The target is a YlbF family regulator from a Syntrophomonadaceae bacterium, possibly just one domain of it. Its site is largely helical, with hydrophobic side chains bordered by polar and charged ones.

Target sequence: MSVFQKAKELALEIKQSQEYQEVRRTGQDVQNNEEARQIVEDIQNAQAQIEFFQNSGMPPSEEQIEEFNNIRLKMQGNSLIQAYLKAQDDYSQLMQQINQSISDEVNN

Starting binder, a 78-residue minibinder: MTDSERYRRLRRRAEAAIERSPGDERAAQRRELRRFDRMFEAALQDGDEGFEPLLLILLVFLLAEFIFEIRERARRAA

Computed backbone of the complex, before any changes:
């Protein structure tokens, strides 16, 4: 059995994990909710301003700060987006543990 | 420019901002940056249709917010 076949088997097990399934479920909940989708769209529409603000070093205008803060408050206050971010954090911890276990065994 | 490219550019800015921060804040700032990086790396390893654009959109915004907060704290400390 090749290392690639074992990697496929691991991927199948990862997809069966509670962490993976929660990411999928919470991501679907965001996509199915108009309010959550609008917040994501607001973030996407603000991306050019965010990038310019971070790259230029110039202080942002009061209007730009207010716009940024309004989007931030919407995101932080949306339970579906926050549940998605929590699920992603949990999934990323699982993936880190898997990668650490592989590294430990290779170096043992 | 893709969202993963945006993340990597902002990540370089975050490192620079942390380096300029007061020494007693850097450890917490690096822990938060590692948390963002962990989520980014996991998104890149997603085996279902690859890329998860929702996470990257959110991470770019969170990282920009993180940089803004670091820079504001540094300005007030000066």

Every structure and binding outcome here is computed, not measured. Swaps are always in the binder, and the residues they touch belong to the target. The working design is the best so far, initially the starting binder.

## Variant 1

We swap R to Y at position 9, D to S at 46, L to Y at 58 and R to N at 71. R9 and D46 only graze the target; L58, in binder helix 3, packs against I81, Y84 and L85; R71 hydrogen-bonds to Q54.

Put simply, predicted binding is much weaker. Y58 reaches additional residues, including V40 and M75, but may crowd this hydrophobic patch, while N71 loses Q54.

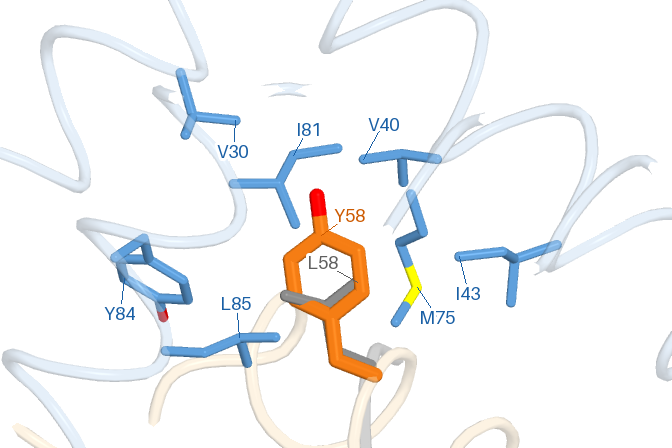
L to Y at 58 near target I81, Y84 and L85, with the old side chain gray, the new orange and target residues blue. Only one of the repeated predictions is pictured each time, with dashes for its possible hydrogen bonds; the text goes by what most predictions agree on, which may be fewer bonds.

## Variant 2

Next come L to I at position 10, F to V at 61 and A to G at 64. L10 and A64 contact Q54, while F61 sits among target I43, I50, F68, I71, R72 and M75.

This variant is predicted to bind worse. V61 loses I50 and I71, suggesting an underfilled pocket, and neither I10 nor G64 holds Q54.

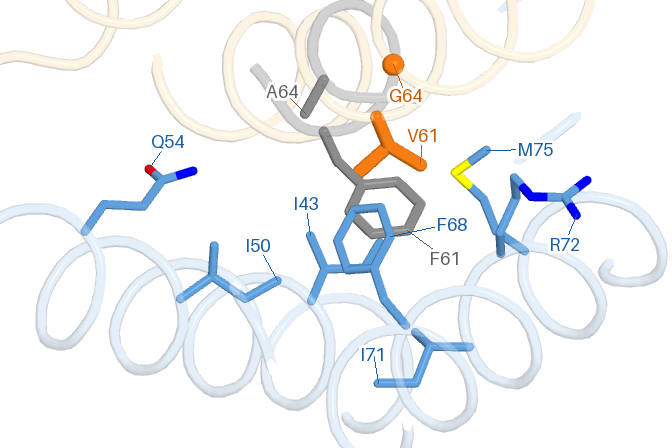
F to V at 61 and A to G at 64, with target I50, Q54 and I71.

## Variant 3

We swap I to F at position 57, L to M at 58 and E to H at 65. I57 touches V40, I43 and Q44, L58 fills its hydrophobic patch, and E65 salt-bridges R72.

The binder probably holds just as tightly, by prediction. F57 keeps the same partners, M58 preserves greasy packing, and H65's hydrogen bond to N69 may offset the lost bridge.

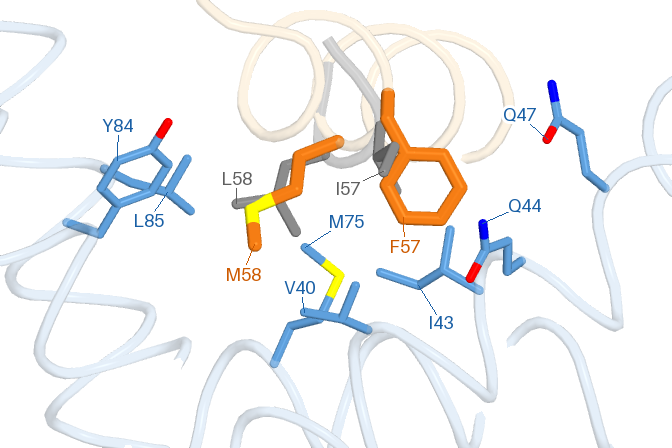
L to M at 58 and I to F at 57, with target V40, M75 and Y84.

## Variant 4

The swaps are R to F at position 13, L to F at 62, I to A at 67 and R to P at 71. R13 hydrogen-bonds to N55, L62 touches M75 and L85, and I67 and R71 meet Q54.

Modelled recognition is far poorer. F62 keeps its partners, but A67 and P71 lose Q54, and proline may distort the helix.

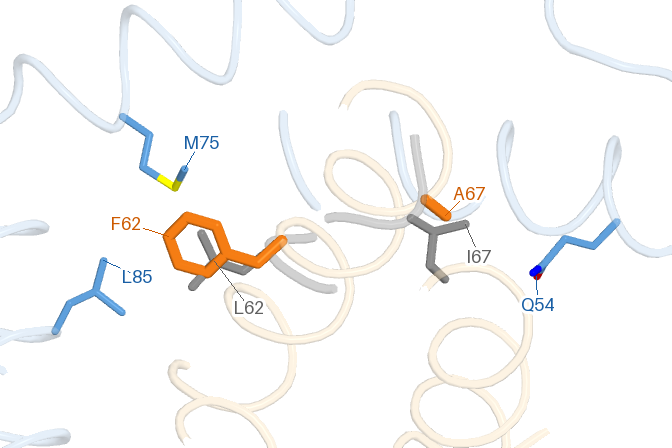
L to F at 62 and I to A at 67, with target Q54, M75 and L85.

## Variant 5

Here we have D to V at position 3, D to F at 46 and R to Y at 71. D3 has no steady partner, D46 brushes Y20 and Y91, and R71 bonds to Q54.

In short, predicted grip is about unchanged. F46 finds M95 and Y71 finds P59 and P60, perhaps compensating for lost hydrogen bonds.

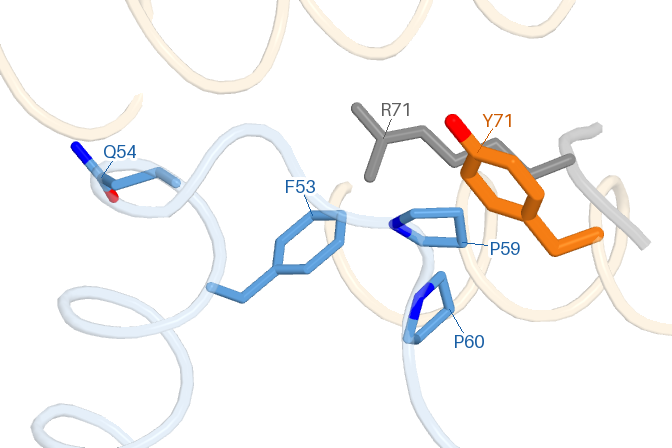
R to Y at 71, with target Q54, P59 and P60.

## Variant 6

We swap R to Y at position 38, I to L at 57 and L to Y at 62. R38, in helix 2, salt-bridges D89 and hydrogen-bonds to S92; I57 touches V40, I43 and Q44; L62 meets M75 and L85.

The prediction is much worse binding. Y38 retains only Q96, so the lost charge pair is a plausible cause, though L57 also drops V40 and Y62 adds bulk.

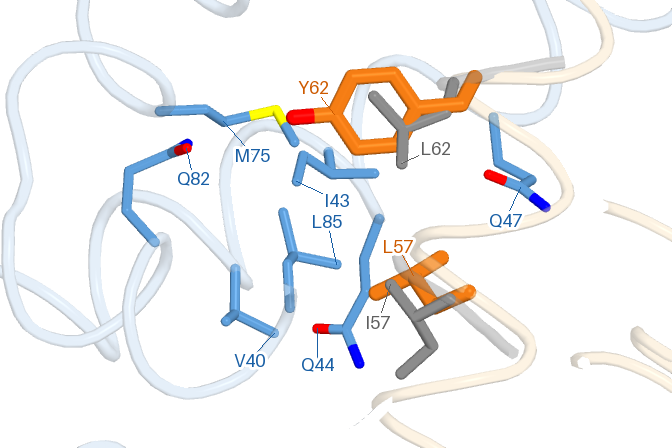
I to L at 57 and L to Y at 62, with target V40, M75 and L85.

## Variant 7

Next are E to I at position 52, L to F at 55 and A to S at 64. E52 lacks a partner, L55 packs against Y84 and Q88, and A64's backbone bonds to Q54.

These swaps are expected to loosen binding. F55 adds L85, while S64 only skims the target and binder L10 loses Q54. The contacts single out no culprit.

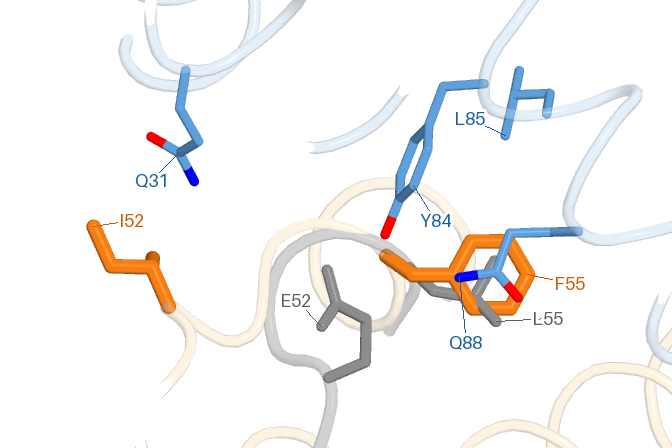
L to F at 55 and E to I at 52, with target Y84, L85 and Q88.

## Variant 8

We swap R to S at position 13, R to L at 35, L to E at 58 and E to L at 65. R13 bonds to N55, R35 and E65 salt-bridge D89 and R72 respectively, and L58 has hydrophobic neighbours.

Predicted recognition is far poorer, with no reliable placement of the binder. Burying a carboxylate while removing salt bridges is probably costly.

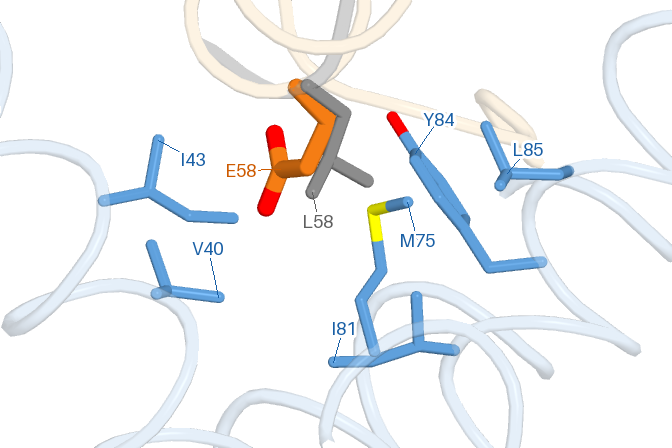
L to E at 58, overlaid on the earlier design's pose, with target I81, Y84 and L85.

## Variant 9

Now come R to K at position 13, L to D at 58 and R to S at 71, whose original partners are N55, the patch around Y84, and Q54 respectively.

Put simply, the modelled binder sticks far less tightly. Its placement is again uncertain; acid at 58 is the shared suspect, although both variants also replace R13.

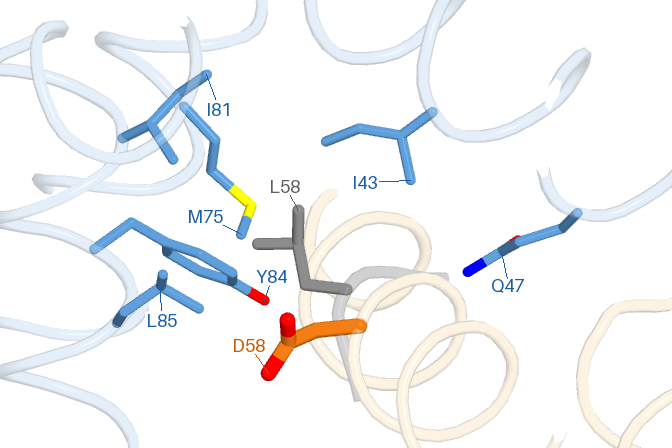
L to D at 58, with target I81, Y84 and L85.

## Variant 10

The swaps are R to A at position 13, E to R at 52, L to F at 62 and R to M at 71. The arginines bond to N55 and Q54, E52 is unengaged, and L62 touches M75 and L85.

This one is computed to bind much worse. Both hydrogen bonds disappear, and M71 meets F53 instead. F62 gains no partners, hinting that a ring adds only crowding.

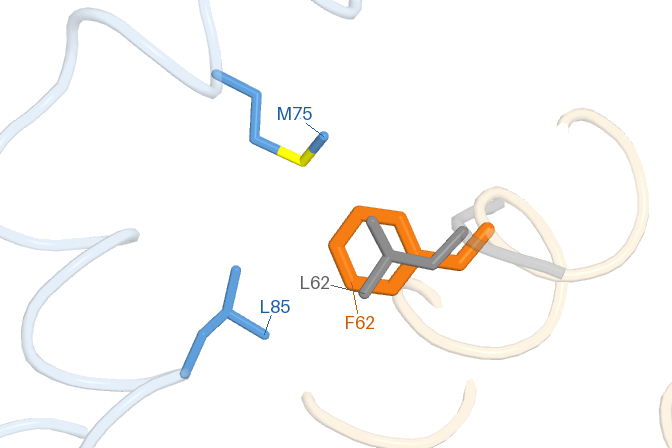
L to F at 62, with target M75 and L85.

## Variant 11

We swap D to S at position 48, L to I at 54, F to M at 61 and R to Y at 71. D48, in a loop, salt-bridges R24; L54 touches V30, V40 and Y84; F61 fills its pocket; R71 bonds to Q54.

Predicted binding stays about as tight. S48 and Y71 lack steady partners, but M61 keeps all of phenylalanine's, probably because it is long and hydrophobic.

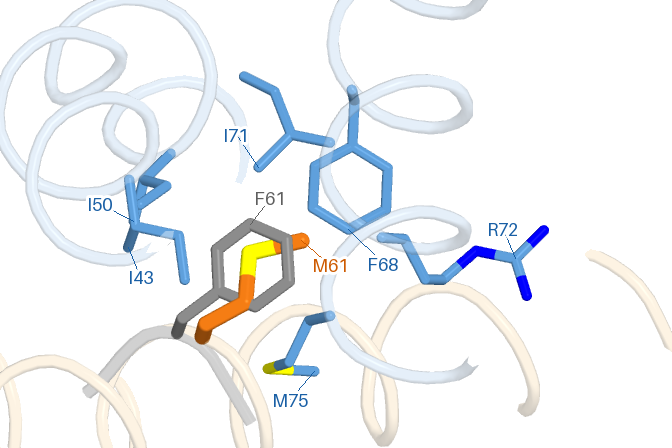
F to M at 61, with target I50, F68 and I71.

## Variant 12

Here we have D to Q at position 3, R to K at 35, D to W at 48 and F to V at 61. D3 is unengaged, R35 and D48 pair with D89 and R24 respectively, and F61 occupies the pocket.

Computed recognition is much poorer. W48 finds Y20, V23 and Y91, apparently too little to offset the broken salt bridges and V61's shorter reach.

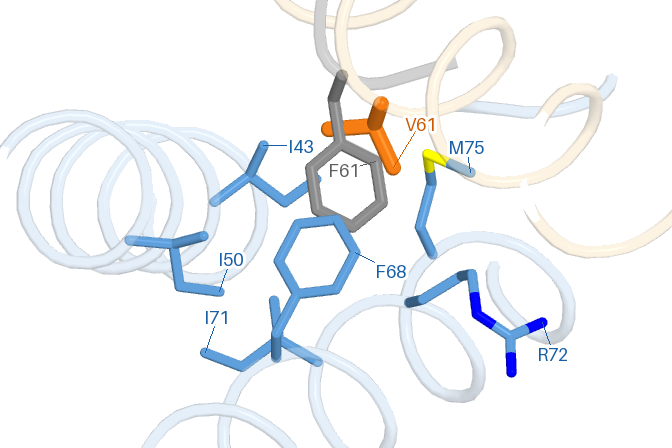
F to V at 61, with target I50, I71 and R72.

## Variant 13

We swap A to T at position 42, F to Q at 51 and A to S at 64. A42 rests against Y91, S92 and M95, F51 has no steady partner, and A64's backbone bonds to Q54.

In short, predicted binding is tighter, and this becomes the working design. Contacts hardly explain it: T42 keeps the same neighbours, perhaps fitting more snugly, Q51 remains unengaged, and S64 merely grazes the target.

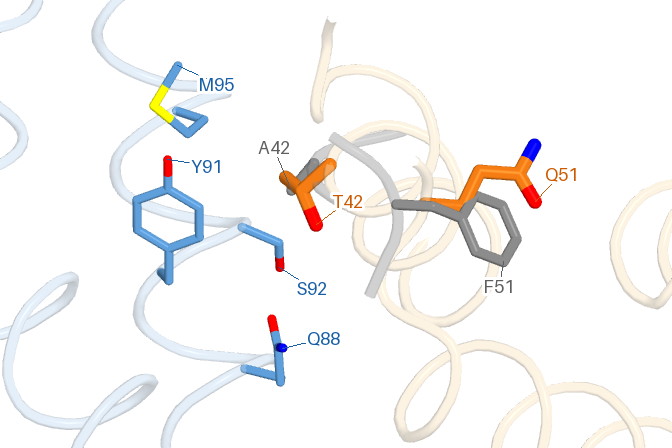
A to T at 42 and F to Q at 51, with target Y91, S92 and M95.

## Variant 14

Next are R to L at position 13, R to N at 38, M to K at 39 and I to H at 57. R13 bonds to N55, R38 and M39 both contact D89, and I57 touches V40, I43 and Q44.

The prediction is worse binding. K39 bridges to D89, but binder positions 35 and 38 both lose it, probably a poor exchange. H57 bonds to Q44 but drops I43.

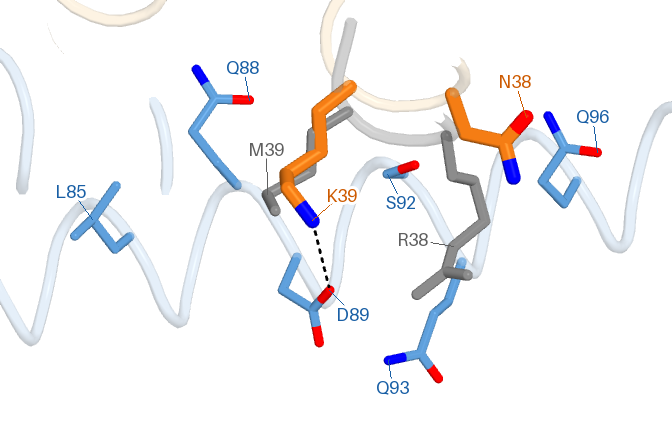
R to N at 38 and M to K at 39, with target D89, S92 and Q96.

## Variant 15

We swap T to S at position 2, V to L at 60 and F to D at 61. T2 is unengaged, V60 touches Q47, and F61 fills the pocket.

These swaps are expected to weaken binding. L60 keeps Q47, but D61 retains only I43, and a short acid probably suits this greasy pocket poorly.

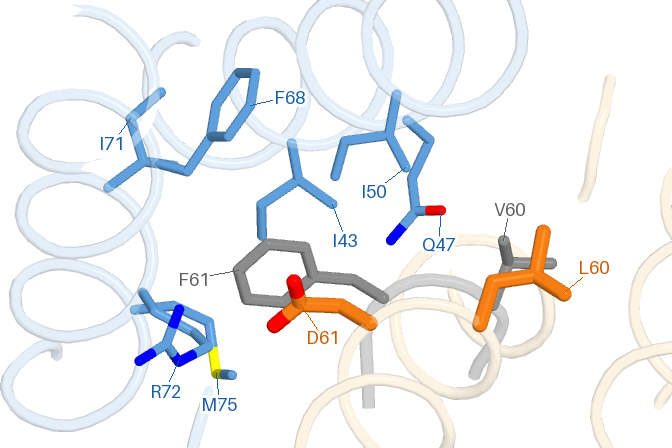
F to D at 61 and V to L at 60, with target I43, Q47 and F68.

## Variant 16

The swaps are D to T at position 46, G to E at 50, L to F at 55 and I to A at 57. D46 and G50 lack steady partners, L55 contacts Y84 and Q88, and I57 touches V40, I43 and Q44.

Modelled recognition is better, making this the working design. T46 hydrogen-bonds to Y91, F55 adds L85, E50 brushes Q31 and A57 keeps only Q44. Binder Q45 and Q51 gain hydrogen bonds to N99 and R24's backbone respectively. The new polar contacts may help; F55 also appeared in the weaker variant 7, so it cannot take sole credit.

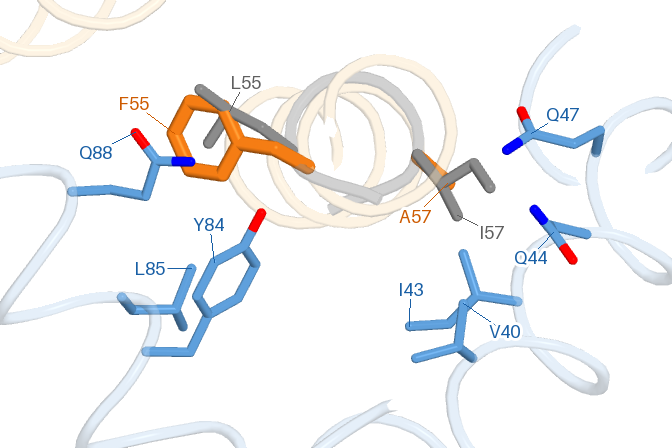
L to F at 55 and I to A at 57, with target Q44, Y84 and L85.

## Variant 17

We swap R to Q at position 13, R to Q at 38, F to I at 61 and R to L at 71. The arginines engage N55, D89 and Q54's backbone respectively, and F61 sits in its pocket.

Put simply, predicted grip is much weaker. Those arginine contacts vanish and I61 misses I50, I71 and R72, so the damage is probably shared.

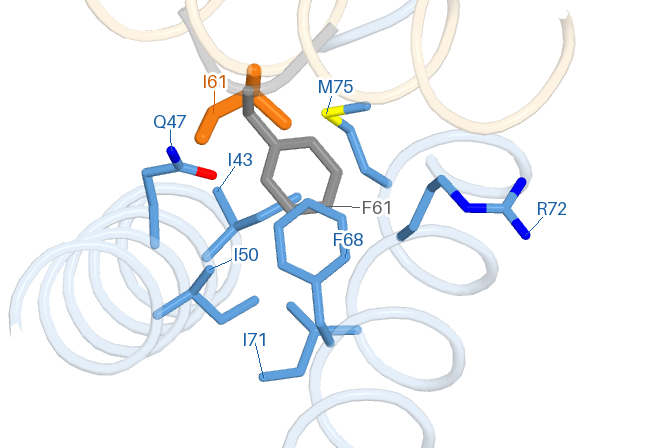
F to I at 61, with target I50, I71 and R72.

## Variant 18

Here we have R to K at position 13, Q to R at 45 and F to D at 61. R13 touches N55, Q45 bonds to N99, and F61 fills the pocket.

This variant is computed to bind worse. K13 and R45 lose those partners, and D61 again reaches only I43, presumably leaving a cavity.

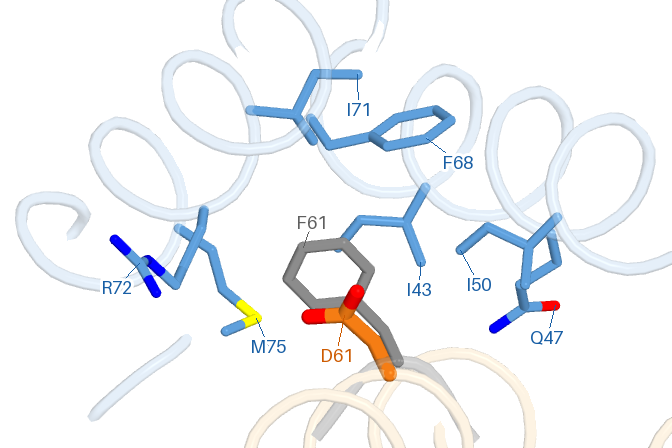
F to D at 61, with target I43, I50 and F68.

## What the target wants

The best design is variant 16, which carries variant 13's swaps and is predicted to bind better than the start, with a confidently modelled interface.

Final binder: MTDSERYRRLRRRAEAAIERSPGDERAAQRRELRRFDRMFETALQTGDEEQEPLFLALLVFLLSEFIFEIRERARRAA

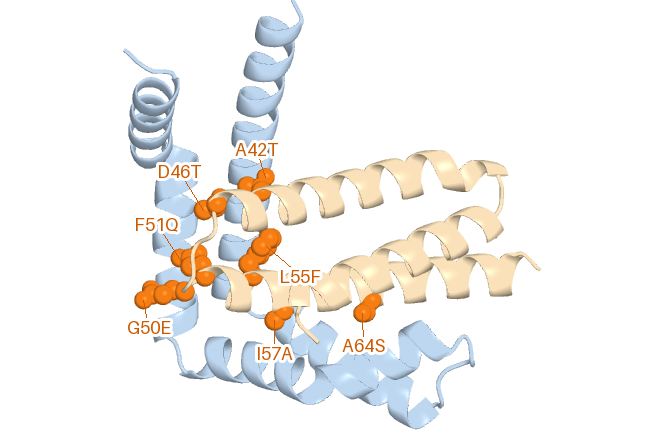
The final complex, target pale blue and binder pale orange, with side chains changed from the start as orange spheres.

The predictions favor a hydrophobic core on binder helix 3: phenylalanine or methionine at 61 for the pocket around target I50 and F68, leucine or methionine at 58 against I81 and Y84, and leucine at 62. Position 57 can be small.

Around that core, they favor arginines at binder 35 and 38 facing target D89, threonines at 42 and 46 by Y91, and R13 near N55. Position 71 does best with arginine or tyrosine.

They argue against acids at 58 or 61, valine or isoleucine at 61, and aromatic rings at 62. Since swaps always came in groups, each preference remains an inference.